A tyrosine, set in a loop with arginines close on either side, is the most distinctive residue of this site on an archaeal RNA 2',3'-cyclic phosphodiesterase. It offers a ring for nonpolar contact in positively charged surroundings.

Target sequence: MRCFIAIDVSNFFVEALDELSKIQGLKLVSPENLHITLKFLGEVEESKVEKIYESMRQALEKFDSFSISFRGMGVFPSLRYIRVIWVGVERNRERIIEMQKALERELEKLNFKREKKFSPHLTLARVKFLREKQKILKLISKFENVEFGELRVEKVRLKKSRLTPQGPIYTTVREICLQ

Starting minibinder, 71 residues: SSPEDRALEVIDITTEELKKMVRFGLSFEAMAKRVLERVSGKSPEQIRLARLILKDVKTFIENHGHELEGL

The predicted pose of the binder on its target:
């Protein structure tokens, strides 16, 4: 099963998603699927789920719950070549990075490779083809300094993904509640 | 669409092309050769832009390739 570790996020981005919905070539993330990915695991055998859960428990035991804020809009990999349109994390961004590093140290013991670069972000849309780049650039400018909302990080989830014609379906396999 | 939008269509590497490269084990070199052939005979600026986009593709696959799972 295809797995990843994430923080699920409420839809603070209604206006941004509505504006993005008017641009050709984008695939918007469904509101129920909004999240911050901490670690992509790829293909995982069901027999490994308990070991992954134990790694999560060990990595996260030193973290209490905390609040984060969502601010600004950006892209990957660049403004020349846009594939992902995302919202940034501002408040406690460094705490998310620390959490991701703690997860990687434990998961490395299970032979999951460390990522070269980790940037806390929330994907709003992915680009199928780039036909209306100037419209995208205008929206990035519009939302550059917008504060979308705040979330209390209380739960970190092991998720599995199943692709369907209607898009990915994410389900929670395990969950760690922060104190 | 503008002349700039039409020029982008020539040098854009679509998500479907990226997925084929990742899914079927096509090398980055093979894709790069194909893109550079598409811009052969174009202006020096268009060729330079194509090379910058190829660098961006490599960076995207290395750092954010998992985003393709959502398409």
């Amino acid at each position: 099963m295809r797995c990843f570790i994430a923080i699920d996020v409420s839809n603070f981005f209604v206006e941004a998603l509505d504006e993005l919905s008017k641009i050709q070539g984008l695939k918007l993330v469904s509101p129920e699927n909004l999240h911050i990915t901490l670690k992509f695991l790829g293909e995982v055998e069901e027999s490994k789920v308990e070991k992954i859960y134990e790694s999560m428990r060990q990595a996260l035991e030193k973290f209490d719950s905390f609040s984060i804020s969502f601010r600004g809009m950006g892209v990957f990999p660049s403004l020349r070549y846009i594939r992902v349109i995302w919202v940034g994390v501002e408040r406690n961004r460094e705490r998310i990075i620390e959490m991701q590093k703690a997860l990687e140290r434990e998961l490395e013991k299970l032979n999951f490779k460390r990522e070269k670069k980790f940037s806390p972000h929330l994907t709003l849309a992915r680009v199928k083809f780039l036909r209306e780049k100037q419209k995208i650039l205008k929206l990035i400018s519009k939302f550059e300094n917008v504060e979308f909302g705040e979330l209390r990080v209380e739960k970190v989830r092991l998720k599995k993904s199943r692709l369907t014609p209607q898009g990915p379906i994410y389900t929670t396999v395990r969950e760690i509640c922060l104190q | 669409s503008s002349p700039e939008d039409r020029a982008l269509e020539v040098i854009d590497i679509t998500t479907e092309e990226l997925k084929k490269m990742v899914r079927f084990g096509l090398s980055f070199e093979a894709m790069a050769k194909r893109v550079l052939e598409r811009v052969s005979g174009k202006s020096p600026e268009q060729i330079r832009l194509a090379r910058l986009i190829l660098k961006d593709v490599k960076t995207f696959i290395e750092n954010h390739g998992h985003e393709l799972e959502g398409l």

The tyrosine is the target's Y81, and the binder approaches the site with helices 1 and 3 and a short tail. Each design below alters the binder and is compared with the running best, initially the starting sequence. All structures and binding outcomes are computational estimates, and none has been measured.

## Design 1: L18E and E67G

The binder's L18, in helix 1, rests against target R83. E67, in helix 3, touches target V84, hydrogen-bonds to H121 and T123, and holds R126 through a salt bridge and a backbone hydrogen bond.

The pair is predicted to impair binding severely and is dropped. No reliable pose emerges. Glycine cannot make the glutamate's side-chain bonds and tends to destabilize helices, but L18E may share the blame.

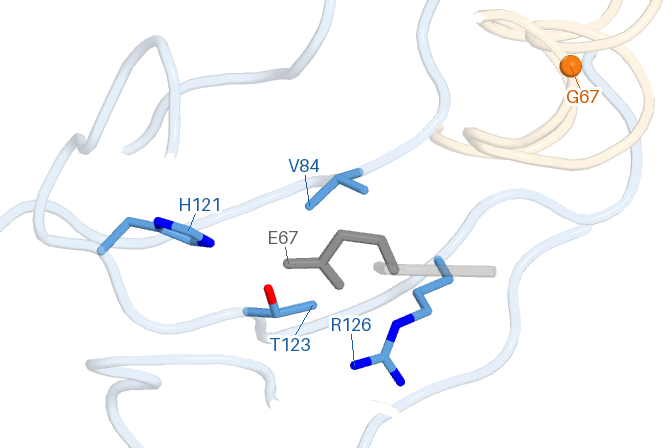
E67G overlaid on the earlier pose near target V84, H121, T123 and R126, with the old side chain gray, the new residue orange and the target's residues blue. Throughout, dashed lines are the polar contacts of just the one model drawn; some don't hold up in repeat predictions, and the text doesn't count them.

## Design 2: D5N and F60N

D5, in helix 1, has no lasting target contact. F60, in helix 3, lies against target F76, P77, R83 and V84.

These substitutions are predicted to be tolerated, and the running best stays. N5 remains uninvolved, while N60 keeps only F76 and P77. The binder shifts, losing some helix 1 contacts but bringing I11 and T14 against target Y81, which may offset the missing ring.

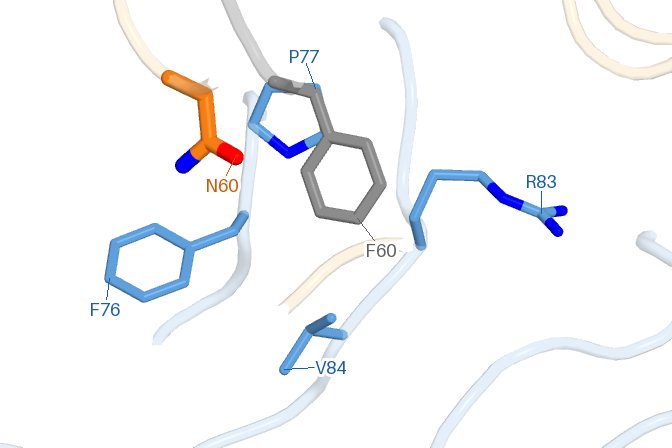
F60N beside target F76, P77, R83 and V84.

## Design 3: E9D and D56L

E9, in helix 1, makes no consistent contact. D56, in helix 3, touches target P77 and Y81, hydrogen-bonds to S78 and forms a salt bridge with R80.

This design is predicted to bind far worse and is discarded. Its placement is uncertain. Leucine can supply neither the hydrogen bond nor the charge, making D56L the likelier cause, although E9D is not tested separately.

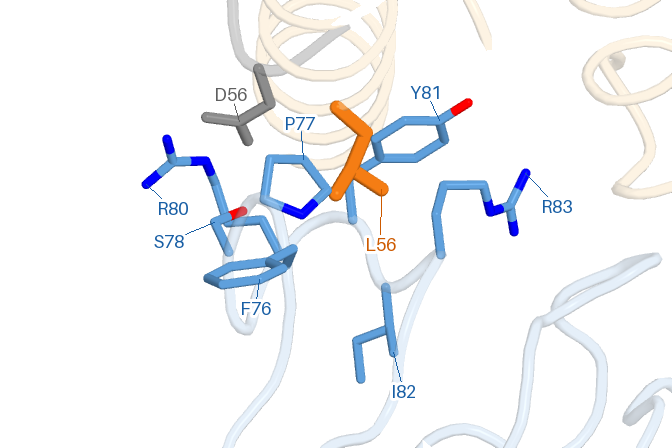
D56L overlaid on the earlier pose near target P77, S78, R80 and Y81.

## Design 4: F60K and L71A

F60 occupies the patch around target F76 and R83, and the binder's last residue, L71, leans on target K27 and R126.

The modelled interaction gets much weaker, so neither change is kept. There is no dependable pose to inspect. Lysine may be repelled by R83, though the shortened terminal side chain could also contribute.

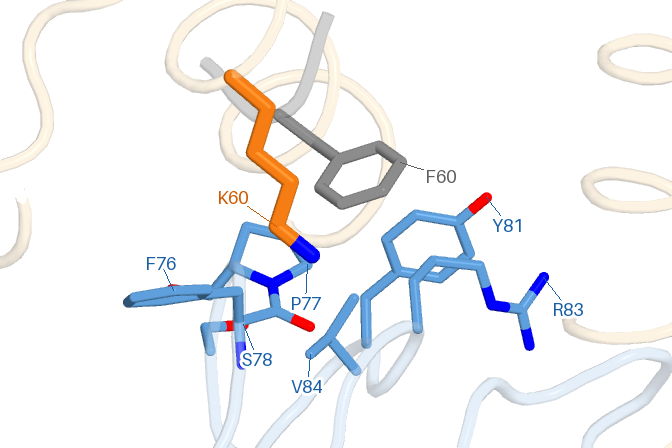
F60K overlaid on the earlier pose near target F76, P77, R83 and V84.

## Design 5: L52A

The binder's L52, in helix 3, lies against target R80.

Alanine is predicted to improve binding, and this design becomes the running best. A52 still touches R80, so a methyl group appears sufficient here. The contacts do not explain the gain.

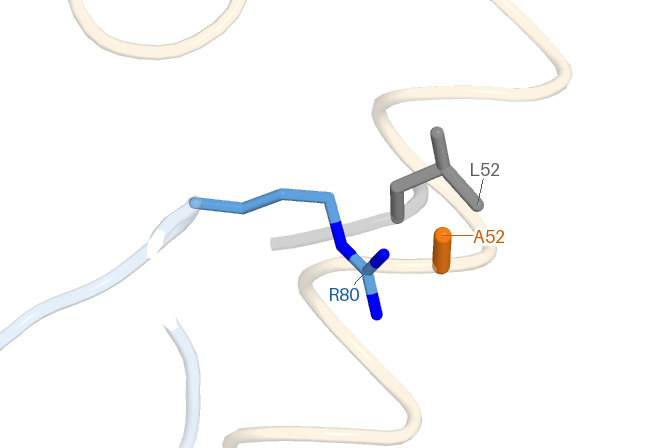
L52A beside target R80.

## Design 6: T14V and D56E

T14, in helix 1, only grazes target Y81. D56 now touches target P77, while still bonding to S78 and R80.

Together the substitutions are predicted to boost binding, and both are carried forward. V14 settles against Y81, and E56 keeps the hydrogen bond and salt bridge while also packing against S78 and R80. The pose shifts: binder I13 leaves Y81, I11 meets Y81 and L130, and D12 pairs with target R131. A less polar neighbor for the ring and a longer acid could each help, but their effects cannot be separated.

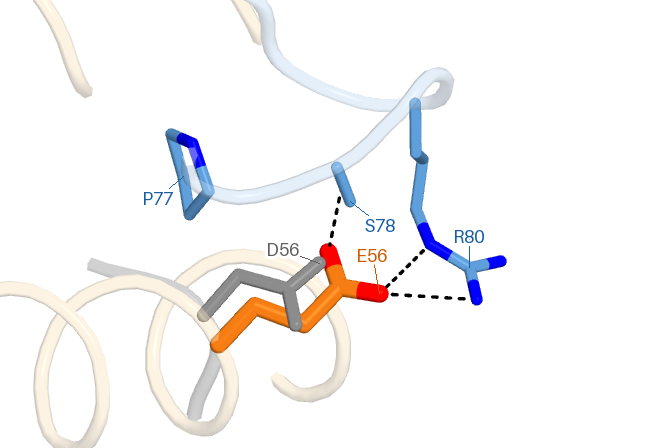
D56E beside target P77, S78 and R80.

## Design 7: T15I and F60I

T15, in helix 1, hydrogen-bonds to target Y81 through both side chain and backbone. F60 still covers target F76, P77, R83 and V84.

The combination is predicted to be highly damaging and is rejected. The model cannot place the binder with confidence. Isoleucine removes the hydroxyl at 15, and its branched shape may fit poorly at 60; either could be responsible.

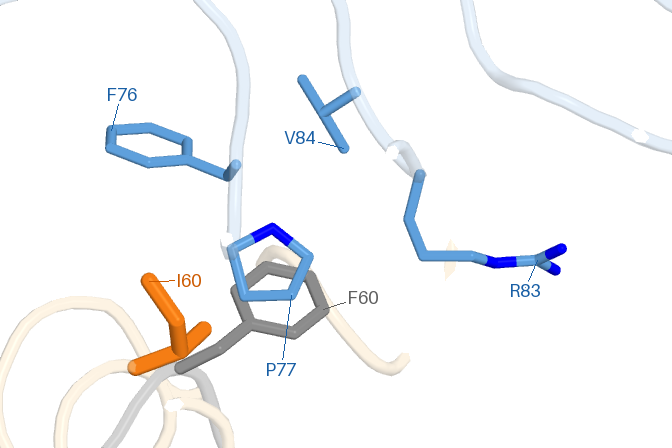
F60I beside target F76, P77, R83 and V84.

## Design 8: N63E

N63, in helix 3, brushes target E115, K116 and K117.

Predicted binding is essentially unchanged, and asparagine stays. E63 rests against K117 without forming a salt bridge. Nearby lysines alone do not seem to make an added acid useful.

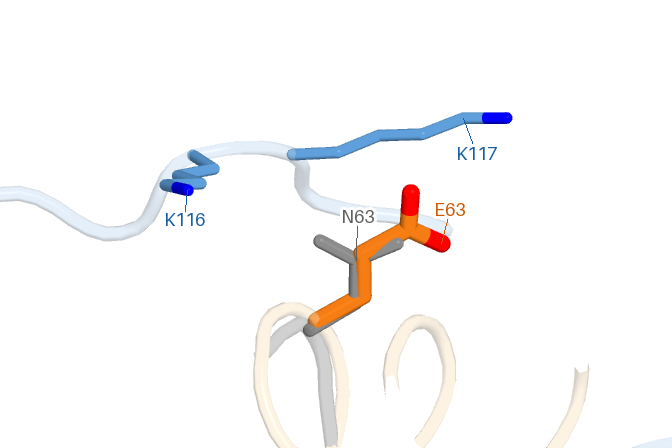
N63E beside target K116 and K117.

## Design 9: L8M

The binder's L8, in helix 1, makes only glancing contact with target L130.

Methionine is predicted to be tolerated but brings no advantage, so it is not adopted. M8 hardly reaches L130 either, suggesting that one nonpolar side chain serves as well as the other at this margin.

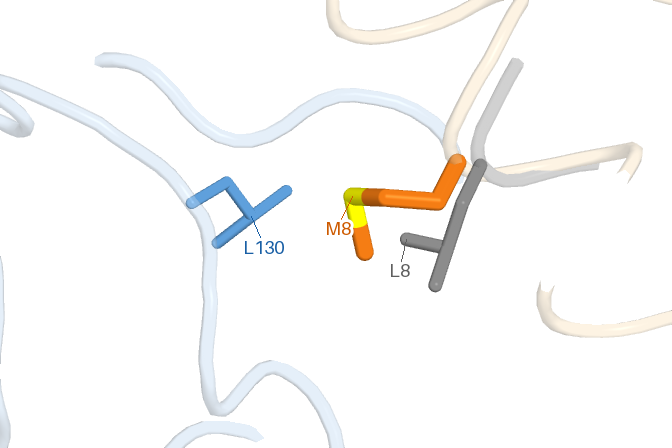
L8M beside target L130.

## Design 10: L49V

L49, in helix 3, packs against target R80.

The modelled interaction is about as strong as before, and the running best is retained. The shorter V49 nearly loses touch with R80, which implies that this contact contributes little.

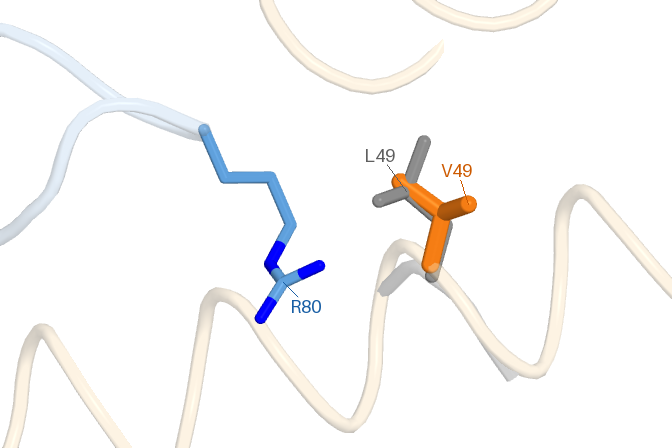
L49V beside target R80.

## Design 11: L71S

In the running best, the terminal L71 nestles among target F4, H35, T37, F40 and Y170, with backbone hydrogen bonds to S161 and Y170.

Serine makes no appreciable difference to predicted binding and is not kept. S71 gives up those contacts and merely skims target R126 and P168. The tail has already moved between models, so its seemingly snug fit may be just one of several positions.

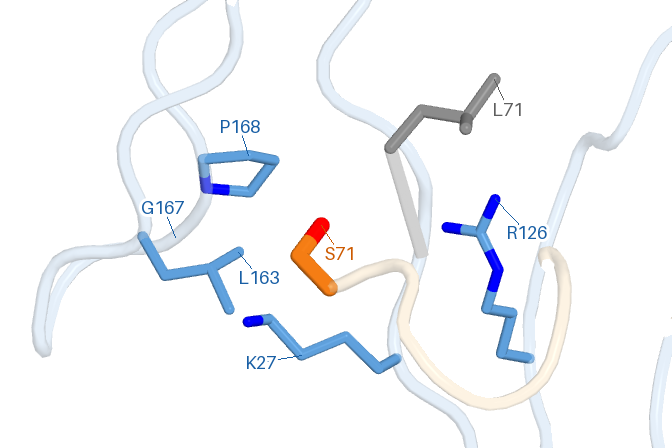
L71S, with the old binder overlaid on the new pose, near target K27, R126, L163 and P168.

## Design 12: E67W

The binder's E67 sits against target V84 and bonds to H121, T123 and R126.

Tryptophan is predicted to diminish binding and is set aside. W67 lies against target P77 and R83 instead, without the polar bonds. Binder F60 also loses R83, and D12 loses its salt bridge with R131. The large ring apparently cannot make up for the displaced carboxylate.

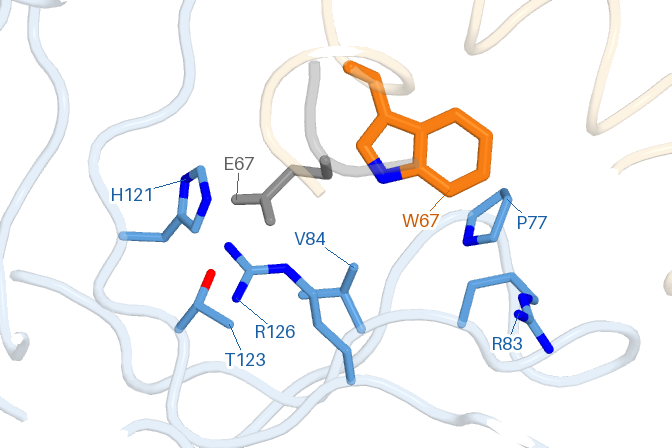
E67W among target P77, R83, V84, H121, T123 and R126.

## Design 13: I53V and E56R

I53, in helix 3, touches target R80 and Y81. E56 hydrogen-bonds to target S78 and pairs with R80.

The modelled interaction weakens sharply, and the pair is abandoned. V53 keeps only Y81, and R56 touches S78 without the hydrogen bond or salt bridge. Placing a positive charge near R80 is the likelier problem, though trimming residue 53 may add to it.

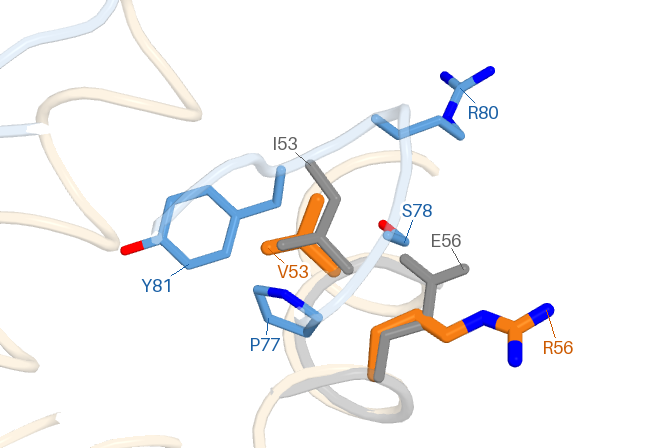
E56R and I53V beside target P77, S78, R80 and Y81.

## Design 14: E67Q

Glutamine preserves the size of E67 but removes the charge it presents to target H121, T123 and R126.

This design is predicted to bind worse, so glutamate remains. Q67 moves to target F40 and makes none of the former bonds, while binder K19 ends up near the like-charged target R83. Since the shape barely changes, negative charge is probably what holds residue 67 in place.

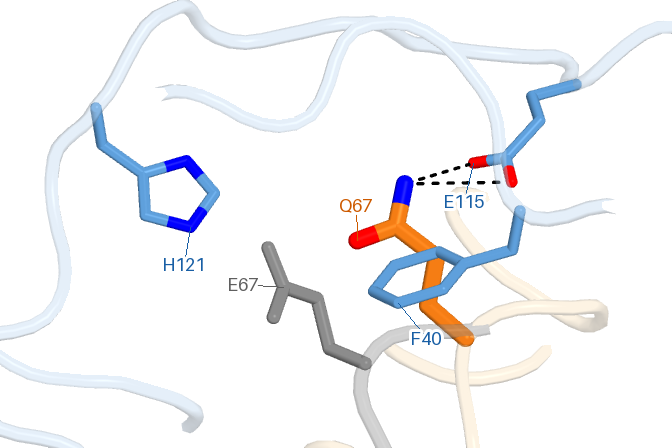
E67Q, with the old binder overlaid on the new pose, near target F40, E115 and H121.

## Design 15: E56Y

The binder's E56 packs against target S78 and R80, making a hydrogen bond to the first and a salt bridge to the second.

Tyrosine is predicted to be very damaging and is rejected. No trustworthy pose is found. This lone substitution shows that position 56 is sensitive in its own right, and the results with leucine, arginine and tyrosine all fit a preference for an acid.

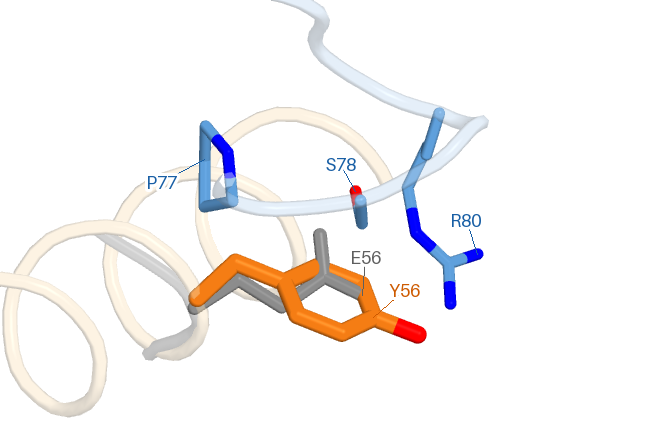
E56Y overlaid on the earlier pose near target P77, S78 and R80.

## Design 16: D12S and E67D

D12, in helix 1, forms a salt bridge with target R131. E67 links target H121, T123 and R126 while touching V84.

The substitutions are predicted to impair binding greatly, and both are dropped. S12 has no stable contact. D67 retains the polar bonds but loses V84, and binder I11 and F60 lose target L130 and R83, respectively. The shorter acid may pull the binder out of position, or the missing R131 bridge may be costly.

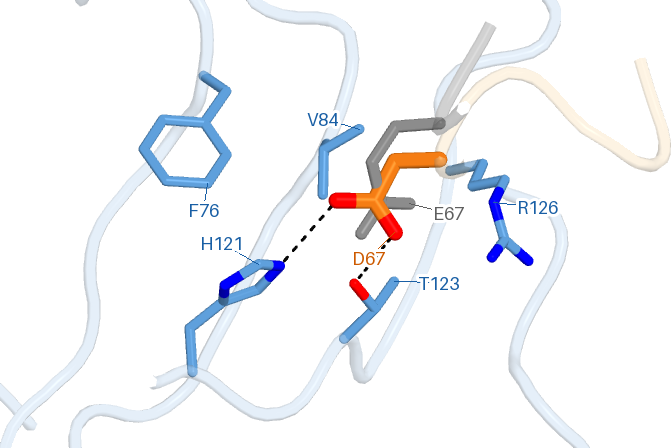
E67D among target F76, V84, H121, T123 and R126.

## Design 17: I11Y and A52L

I11, in helix 1, touches target Y81 and L130. A52 touches target R80, and this substitution restores the starting leucine.

The modelled interaction gets stronger, making this the running best. Y11 keeps both neighbors and extends to target K133, packing against it and forming a hydrogen bond. Binder L8 gains contact with R131, while L52 simply touches R80. Tyrosine's reach and hydroxyl plausibly explain the gain, particularly as alanine was favored at 52 earlier, but I11Y is not tested alone.

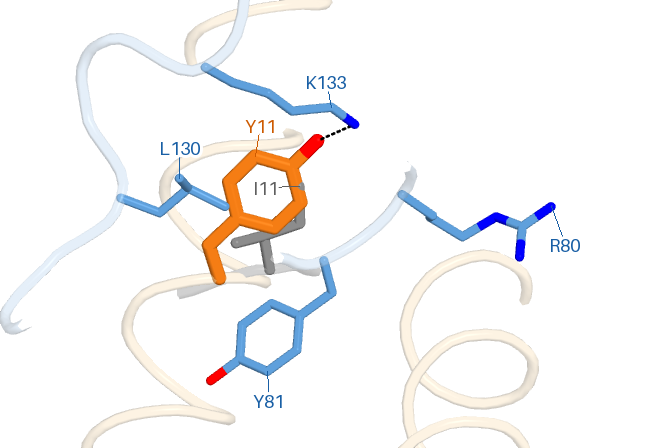
I11Y among target R80, Y81, L130 and K133.

## Design 18: D12W and L52G

D12 pairs with target R131, and L52 rests on target R80.

These changes are predicted to diminish binding and are not adopted. W12 trades the salt bridge for contact with target F129, G52 scarcely reaches R80, and binder Y11 exchanges K133 for hydrogen bonds to I82 and R83. Both the lost charge and a helix-loosening glycine are plausible causes.

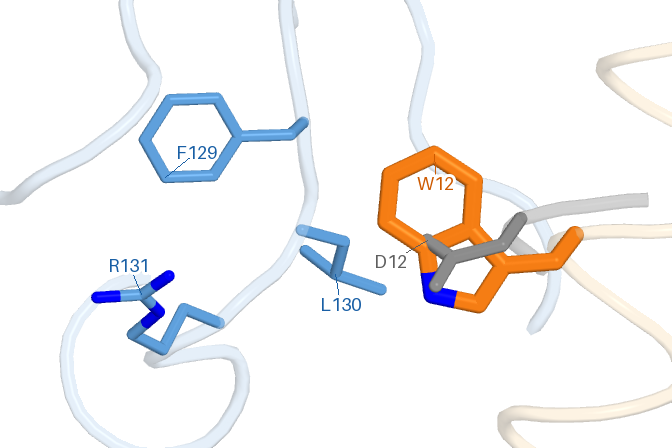
D12W beside target F129, L130 and R131.

## What the predictions favor

The overall best is design 17, which carries I11Y, T14V and D56E and is predicted to bind far better than the starting minibinder.

Final sequence: SSPEDRALEVYDIVTEELKKMVRFGLSFEAMAKRVLERVSGKSPEQIRLARLILKEVKTFIENHGHELEGL

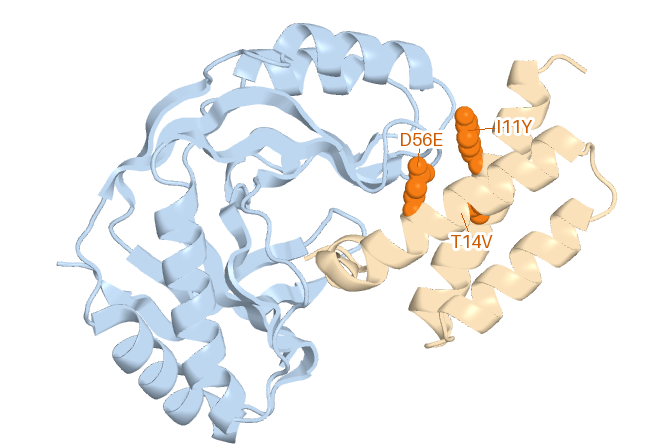
The final complex, with the target pale blue, the binder pale orange and the side chains that differ from the start shown as orange spheres.

The predictions most clearly favor acids at two binder positions in helix 3: glutamate at 56, facing target S78 and R80, and glutamate at 67, facing H121, T123 and R126. Aspartate at 12, opposite target R131, also looks worth keeping, although it is only replaced alongside other changes.

Around target Y81, the favored arrangement is nonpolar packing from binder V14, L18, I53 and V57, hydrogen bonding from T15, and a tyrosine at 11 that reaches target K133. Phenylalanine at 60 suits the F76 patch, though a design with asparagine there is predicted to be tolerated in a shifted pose. Binder positions 8, 49, 63 and 71 accept the substitutions tried, and 52 accommodates alanine or leucine.

The predictions argue against neutral or bulky replacements for the two glutamates. More tentatively, they disfavor positive charge near target R80 and R83, isoleucines at binder positions 15 and 60 together, and glycine within helix 3.